# Designing a minibinder against the cell fate regulator YlbF

The target is the cell fate regulator YlbF (YheA/YmcA/DUF963 family) from Proteinivoraceae.

Target sequence: MIKEKAIELAKLIKESDEFKAVKSSEARLKLDPQAQDLIKEFQVLQYNILEKQYQGQQPDAEDIKKIQLLESQVGLNLTIKAVMEAQQNFEKLMTDVNETIAEELSK

Starting binder sequence: SPRLREAFRRYREARDPEQRGMVWLMILAGFGLFPSQRLQRRAVEAARADDLDELRRIADEIAVRYPSVAESPEFQEVRRELQ

In silico complex, binder last:
């Protein structure tokens, strides 16, 4: 009974506009090599900065300039923006679902 | 992924809570998405405490909230390492 209702809830979530937007924006990203390359470059730089910090070093001024430039470029890329907005909207939906369950359990 | 395997090796060898937290941030950076600050803070605190059950719960939440990450080979490797 509980498992059956959880399956029904998952089906409704997958039918939501929010879930569909995540899937469609990610499909758009798969067709956008420039956006993919930008994300990968950002990932590599983030990882390298964290690696320095792990070894007790601080990022230098060039690292900071480069990450700030990439953040700006990511923020201007329409495909990446669509993915991030869809993810944020879906996260809001899931938070609302979890909060509703928590409220009902507390009654 | 060679960087991800190295990160998990460092996590298992870390003796300092701060090192465990930093390694987990490196793992998250490898997914190519920008998880919420809430999830990042939870992951860092779980890693600092070496709380594998919490790290598994966070991974489950990431899989639900970020479906493209859930499908990625890198994230599947993270889930396997947390088993």
């Amino acid at each position: 009974m509980i498992k059956e209702k959880a399956i029904e809830l998952a089906k409704l979530i997958k039918e939501s506009d929010e879930f569909k937007a995540v899937k469609s924006s990610e499909a758009r990203l798969k067709l956008d090599p420039q956006a993919q390359d930008l994300i990968k470059e950002f990932q590599v730089l983030q990882y390298n900065i964290l690696e320095k910090q792990y070894q007790g070093q601080q990022p230098d001024a060039e690292d900071i300039k480069k990450i700030q430039l990439l953040e700006s470029q990511v923020g201007l890329n329409l495909t990446i923006k669509a993915v991030m907005e869809a993810q944020q909207n879906f996260e809001k939906l899931m938070t609302d679902v979890n909060e509703t369950i928590a409220e009902e359990l507390s009654k | 992924s060679p960087r991800l395997r190295e990160a998990f090796r460092r996590y298992r060898e870390a003796r300092d809570p701060e090192q465990r937290g930093m390694v987990w941030l490196m793992i998250l950076a490898g997914f190519g998405l920008f998880p919420s600050q809430r999830l990042q803070r939870r992951a860092v605190e779980a890693a600092r405490a070496d709380d594998l059950d919490e790290l598994r719960r966070i991974a489950d939440e990431i899989a639900v909230r970020y479906p493209s990450v859930a499908e990625s080979p890198e994230f599947q490797e993270v889930r396997r390492e947390l088993q």

Every structure and outcome here is a computed prediction, and none comes from a binding measurement.

## p.Phe31His

The p.Phe31His variant is predicted to be a worse binder than the starting design. The binder's Phe31, in helix 2, only grazes the target's Gln43, yet with the smaller, more polar histidine, no reliable binding pose emerges. Such a faint contact hardly explains the loss, so the phenylalanine may help support the binder's own structure.

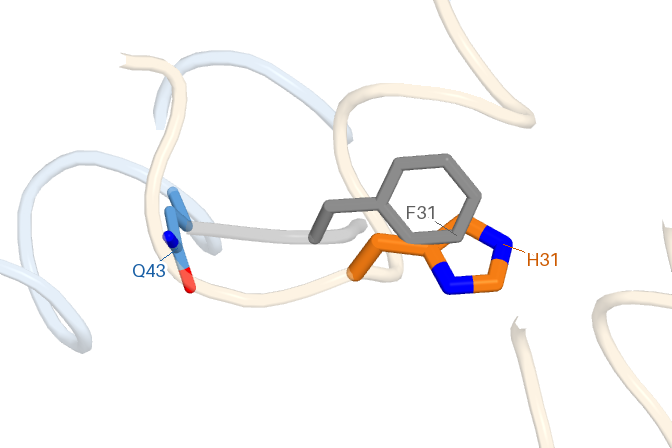
The p.Phe31His site near the target's Gln43, with the old side chain in gray, the new one in orange and target residues in blue. The close-ups each come from a single predicted structure, whose polar contacts are dashed; some don't hold up in repeat predictions, and the text doesn't count them.

## p.Met26Lys + p.Gly32Val

Modeled together, p.Met26Lys + p.Gly32Val appear to leave binding about unchanged. The binder's Met26, in helix 2, lies against the target's Tyr47, Leu50 and Glu51, while lysine keeps only Tyr47. At loop position 32, valine brushes the target's Gln46, where glycine brushed Ile39 and Gln43.

The pose shifts. The binder's Arg10 and Gln19 lose their target contacts, while its Glu18 finds Tyr54 and its Met22 reaches Glu51. These changes may cancel out, and the starting design stays.

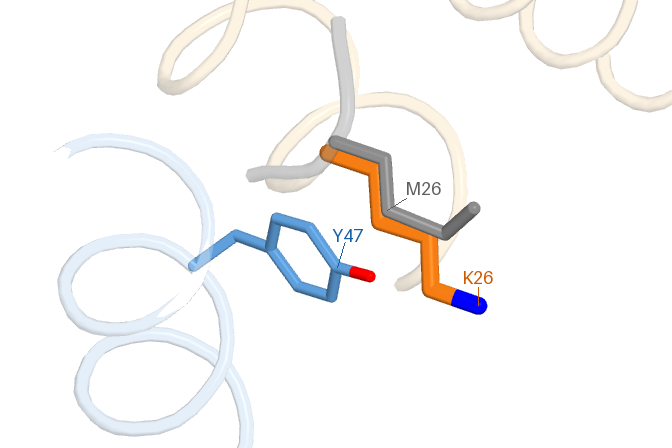
The p.Met26Lys site beside the target's Tyr47, with the old binder laid onto the new pose.

## p.Met26Lys + p.Phe31Leu

The binder bearing p.Met26Lys + p.Phe31Leu is predicted to engage the target less tightly than the starting design does. It has no dependable pose from which to read new contacts. Lys26 was tolerated alongside Val32, and replacing Phe31 has hurt before, so suspicion falls on Leu31, though this pair cannot separate the two.

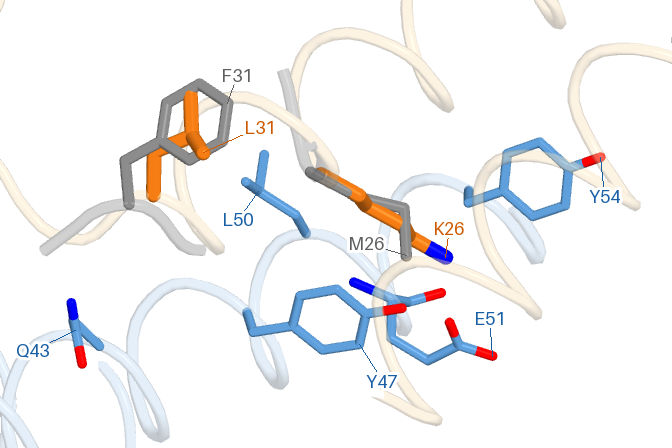
The p.Met26Lys + p.Phe31Leu variant laid onto the earlier pose, with the target's Gln43, Tyr47, Leu50, Glu51 and Tyr54.

## p.Glu71Leu

The predicted effect of p.Glu71Leu on binding is roughly neutral. The binder's Glu71, in helix 5, forms a salt bridge with the target's Lys23, and leucine makes no lasting contact. Elsewhere, the binder's Leu33 gains the target's Met84, and its Ser68 stops resting against the target's Glu26. The bridge looks dispensable, but with nothing gained, Glu71 stays.

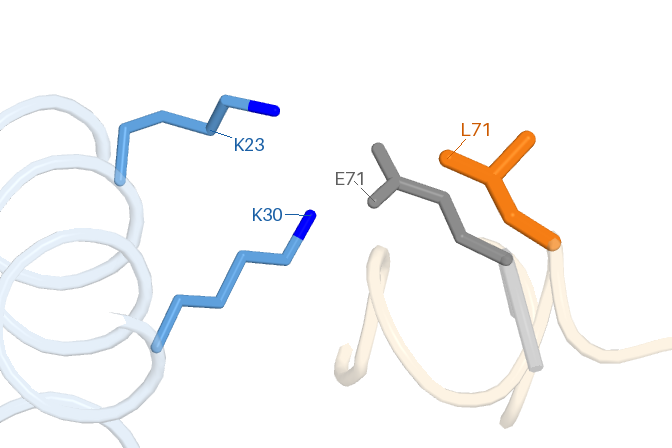
The p.Glu71Leu site with the target's Lys23 and Lys30.

## p.Leu25Glu

Comparing p.Leu25Glu with the starting design, the predicted advantage goes to the variant. The binder's Leu25, in helix 2, sits against the target's Leu50, and so does the glutamate. Its carbon stem can preserve that contact while its charged tip may face water, but the contacts do not explain the gain. Glu25 is carried forward.

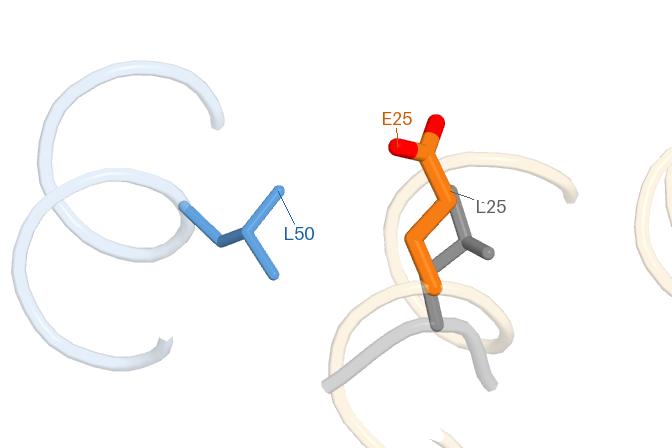
The p.Leu25Glu site next to the target's Leu50.

## p.Phe31Asn

Set against the best design so far, p.Phe31Asn is predicted to be a much weaker binder. Asparagine grazes the target's Gln43 just as phenylalanine does, while the binder's distant Arg65 loses a hydrogen bond to the backbone of the target's Glu91. Asparagine is small, polar and a poor helix former, so it may unsettle the binder around position 31.

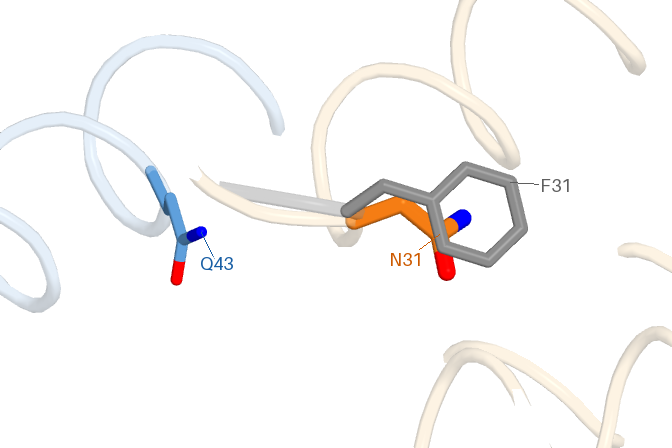
The p.Phe31Asn site near the target's Gln43.

## p.Arg3Ala + p.Arg10Thr

The p.Arg3Ala + p.Arg10Thr variant is expected to bind far worse than the best design so far. Both arginines belong to the binder's helix 1. Arg3 leans on the target's Tyr47, while Arg10 forms a salt bridge with Glu51 and lies against Tyr54. With short, neutral replacements, no trustworthy pose is found. Lost reach and charge are plausible causes, but neither mutation can be blamed alone.

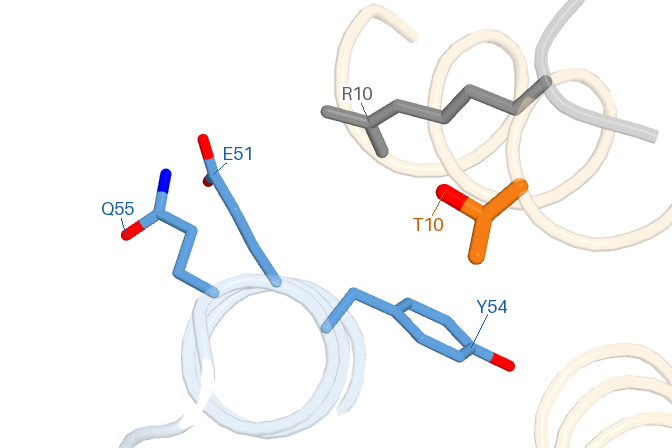
The p.Arg10Thr site with the target's Glu51, Tyr54 and Gln55.

## p.Glu71Thr

In the model, p.Glu71Thr appears to leave binding essentially unaffected. Threonine gives up the binder's salt bridge to the target's Lys23 and makes no steady contact in its place. Greasy and polar replacements have now both been tolerated, suggesting that this bridge adds little. The mutation is not kept.

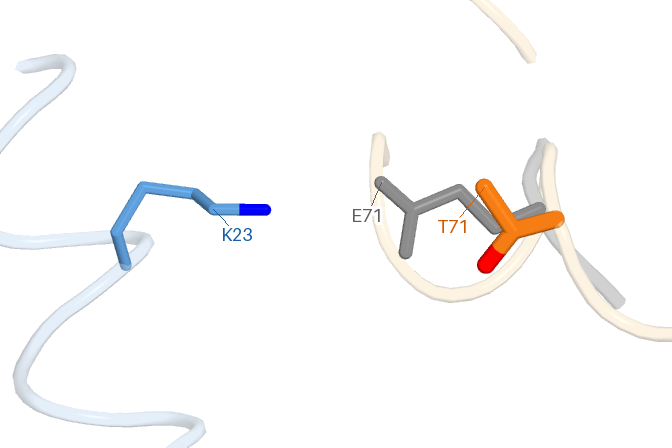
The p.Glu71Thr site near the target's Lys23.

## p.Ala29Met

With p.Ala29Met, the binder is predicted to hold the target less tightly than the best design so far does. Its Ala29, in helix 2, nestles against the target's Gln46, and methionine also reaches Leu50. The binder's Leu33 gains the target's Ile80, but its Arg38 loses a salt bridge to Glu91. The long, flexible side chain may nudge the interface enough to cost more than it adds.

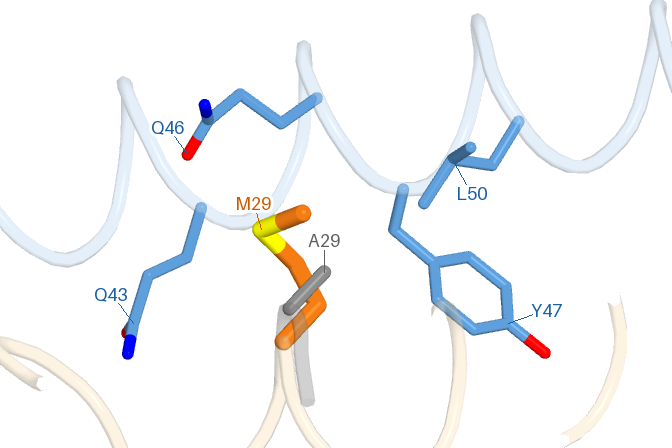
The p.Ala29Met site among the target's Gln43, Gln46, Tyr47 and Leu50.

## p.Met22Ile

For p.Met22Ile, the computed effect on binding is favorable. The binder's Met22, in helix 2, touches the target's Gln53 and Tyr54, and isoleucine adds Leu50. The backbone of the binder's Ala29 gains a hydrogen bond to the target's Gln43, although its Met26 loses touch with Tyr54. A stiffer, branched hydrophobic side chain seems to fit this patch more snugly. Ile22 is carried forward.

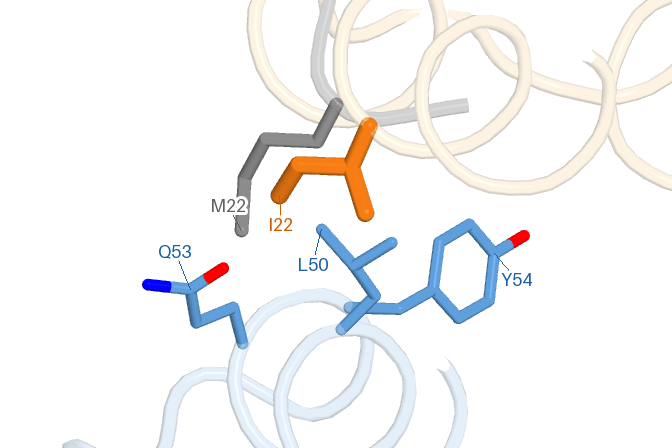
The p.Met22Ile site against the target's Leu50, Gln53 and Tyr54.

## p.Ile22Ser

Between p.Ile22Ser and the best design so far, predicted binding favors the existing design. Serine still touches the target's Tyr54 but falls short of Leu50 and Gln53, and the hydrogen bond from the binder's Ala29 to Gln43 disappears. This supports the idea that position 22 needs enough hydrophobic bulk to cover the patch.

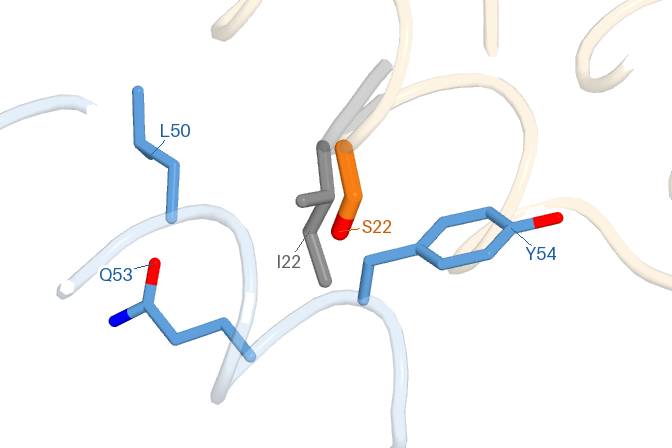
The p.Ile22Ser site with the target's Leu50, Gln53 and Tyr54.

## p.Phe31Trp + p.Tyr66Asn

Next to the best design so far, p.Phe31Trp + p.Tyr66Asn is modeled as a weaker binder. Tryptophan, like phenylalanine, only skims the target's Gln43. The binder's Tyr66, in the loop before helix 5, rests on the target's Gln87, whereas asparagine merely brushes Glu26. Either the larger ring at 31 or the missing ring at 66 could be responsible.

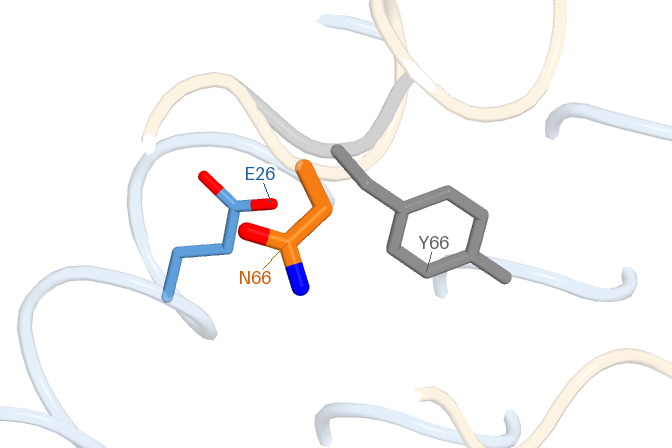
The p.Tyr66Asn site near the target's Glu26, with the old binder laid onto the new pose.

## p.Val23Leu + p.Ser68Gly

The p.Val23Leu + p.Ser68Gly variant is predicted to be a better binder than the best design so far. At binder position 23, in helix 2, leucine keeps valine's contact with the target's Tyr54. In helix 5, Ser68 hydrogen-bonds to the target's Glu26, and glycine does so through its backbone. The binder's Arg3 also regains contact with the target's Tyr47.

Leucine suits helices better than valine, and glycine may allow a closer approach, but the credit cannot be divided. Both are carried forward.

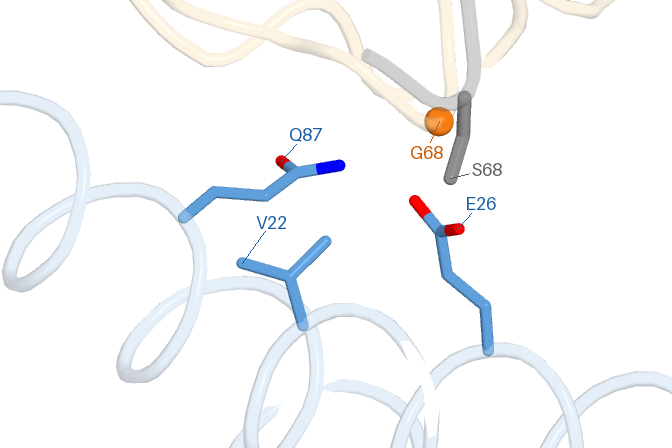
The p.Ser68Gly site with the target's Val22, Glu26 and Gln87.

## p.Gln19Arg + p.Tyr66Leu

When modeled, p.Gln19Arg + p.Tyr66Leu appear to impair binding severely. The binder's Gln19, in helix 2, lies against the target's Tyr54 and hydrogen-bonds to its backbone, while arginine keeps the contact without the bond. The binder's Tyr66 now rests on the target's Glu91, but leucine only grazes Glu26 and Gln87.

The binder's Arg65 also loses hydrogen bonds to the target's Thr95 and Glu91 backbone, and its Met26 leaves Glu51. Both ends of the interface seem to loosen, so neither mutation can be singled out.

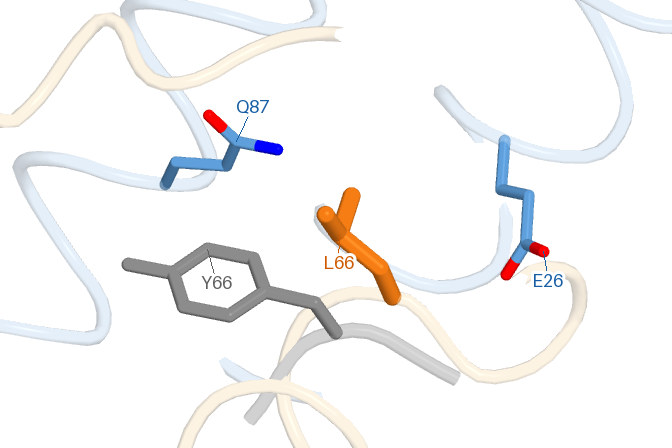
The p.Tyr66Leu site near the target's Glu26 and Gln87, with the old binder laid onto the new pose.

## p.Ala29Leu

The binder carrying p.Ala29Leu is expected to engage the target about as tightly as the best design so far does. Leucine keeps alanine's backbone hydrogen bond to the target's Gln43 and its contact with Gln46, and adds Tyr47 and Leu50. As with methionine on an earlier design, touching more of the target brings no benefit, so Ala29 stays.

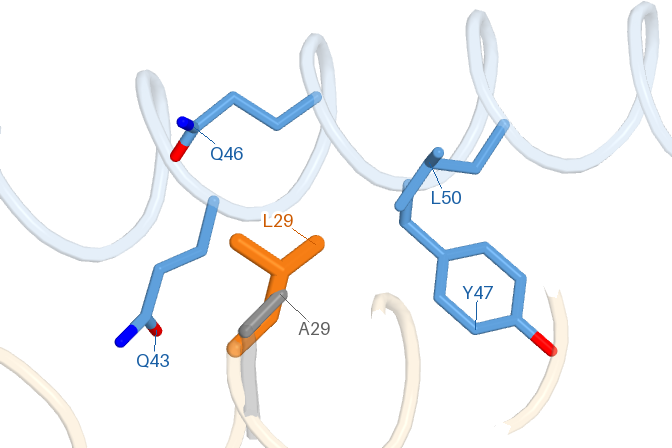
The p.Ala29Leu site among the target's Gln43, Gln46, Tyr47 and Leu50.

## p.Phe8Leu

The computed effect of p.Phe8Leu on binding is about nil. Neither side chain at this position in the binder's helix 1 makes steady contact with the target, and exchanging one hydrophobic residue for another probably disturbs little. Phe8 is retained.

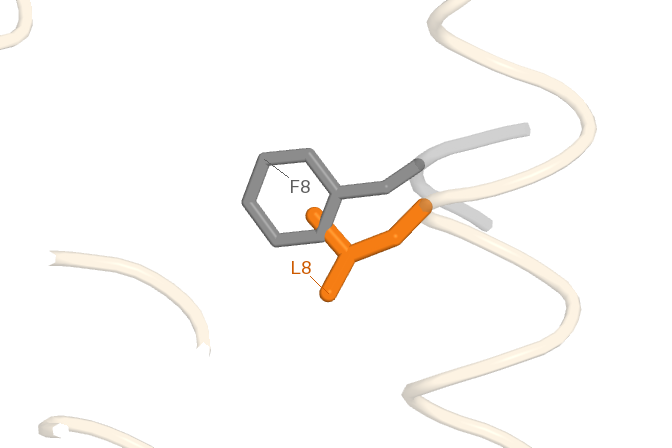
The p.Phe8Leu site, with no target residue close enough to be drawn.

## p.Pro35Arg + p.Gln37Pro

Weighing p.Pro35Arg + p.Gln37Pro against the best design so far, the prediction favors the variant. The binder's loop residue Pro35 only skims the target's Met84 and Gln87. Arginine lies against Met84 and forms a salt bridge with the target's Glu71. Binder position 37 has no lasting target contact before or after, though proline may steady the start of helix 3.

The binder's Arg65 loses its hydrogen bond to the target's Glu91 backbone. The arginine's new contacts are a plausible source of the gain, but it is not tested alone. Both mutations are carried forward.

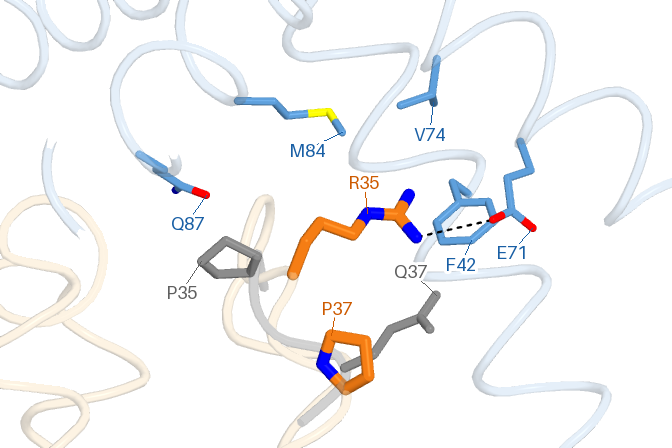
The p.Pro35Arg + p.Gln37Pro sites with the target's Phe42, Glu71, Val74, Met84 and Gln87.

## p.Arg10His

Compared with the best design so far, p.Arg10His is predicted to be a weaker binder. Histidine loses the salt bridge to the target's Glu51 and makes only glancing contact with Tyr54. The binder's Gly30 also loses its backbone hydrogen bond to the target's Tyr47. Shorter and mostly uncharged, histidine apparently cannot do arginine's job, so Arg10 stays.

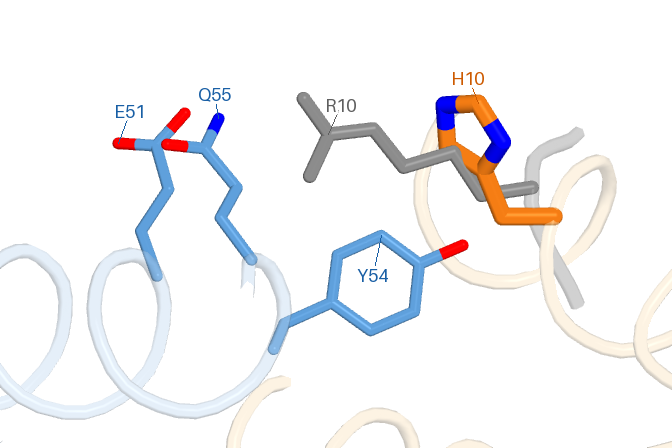
The p.Arg10His site with the target's Glu51, Tyr54 and Gln55.

## The best design overall

The best design carries p.Met22Ile + p.Val23Leu + p.Leu25Glu + p.Pro35Arg + p.Gln37Pro + p.Ser68Gly. It is predicted to bind far better than the starting design, with a confidently modeled interface.

Final binder sequence: SPRLREAFRRYREARDPEQRGILWEMILAGFGLFRSPRLQRRAVEAARADDLDELRRIADEIAVRYPGVAESPEFQEVRRELQ

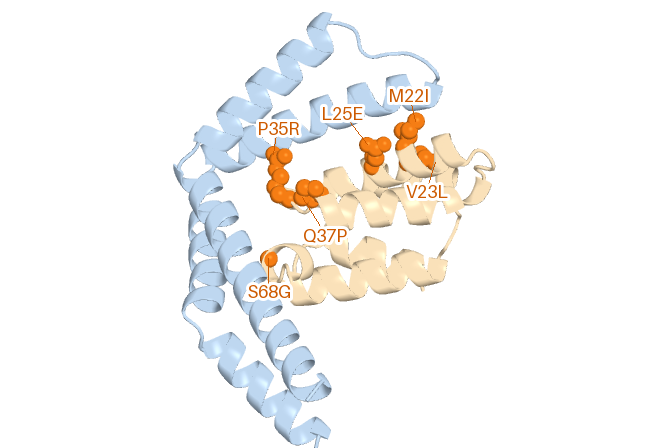
The whole final complex, with the target in pale blue, the binder in pale orange and side chains that differ from the start as orange spheres.

## What this target wants from a binder

The predictions favor covering the target's helical face from Gln43 to Tyr54 with the binder's helix 2. That means a branched hydrophobic residue at 22, with Leu23 and Met26 alongside, glutamate at 25 and a hydrogen-bonding glutamine at 19. Alanine is enough at 29. From helix 1, the models prefer a long, positive arginine at 10 to reach the target's Glu51 and Tyr54, while Arg3 rests on Tyr47.

Elsewhere, the favored design sets Leu33 against the target's Ile39, Ile80 and Val83, and Arg35 against its Glu71 and Met84. The binder's Arg65 engages Glu91 and Thr95, Tyr66 meets Gln87, and Pro67 lies against Phe19 and Phe90. Leu23 with Gly68, and Arg35 with Pro37, are supported only as pairs. Binder positions 8 and 71 appear tolerant.

The predictions argue against serine at 22, methionine at 29 and shorter, uncharged residues at 10. They also favor leaving Tyr66 alone, although it was only changed alongside other mutations. Finally, they favor keeping Phe31, which hardly touches the target yet is predicted to be missed in every design that replaces it.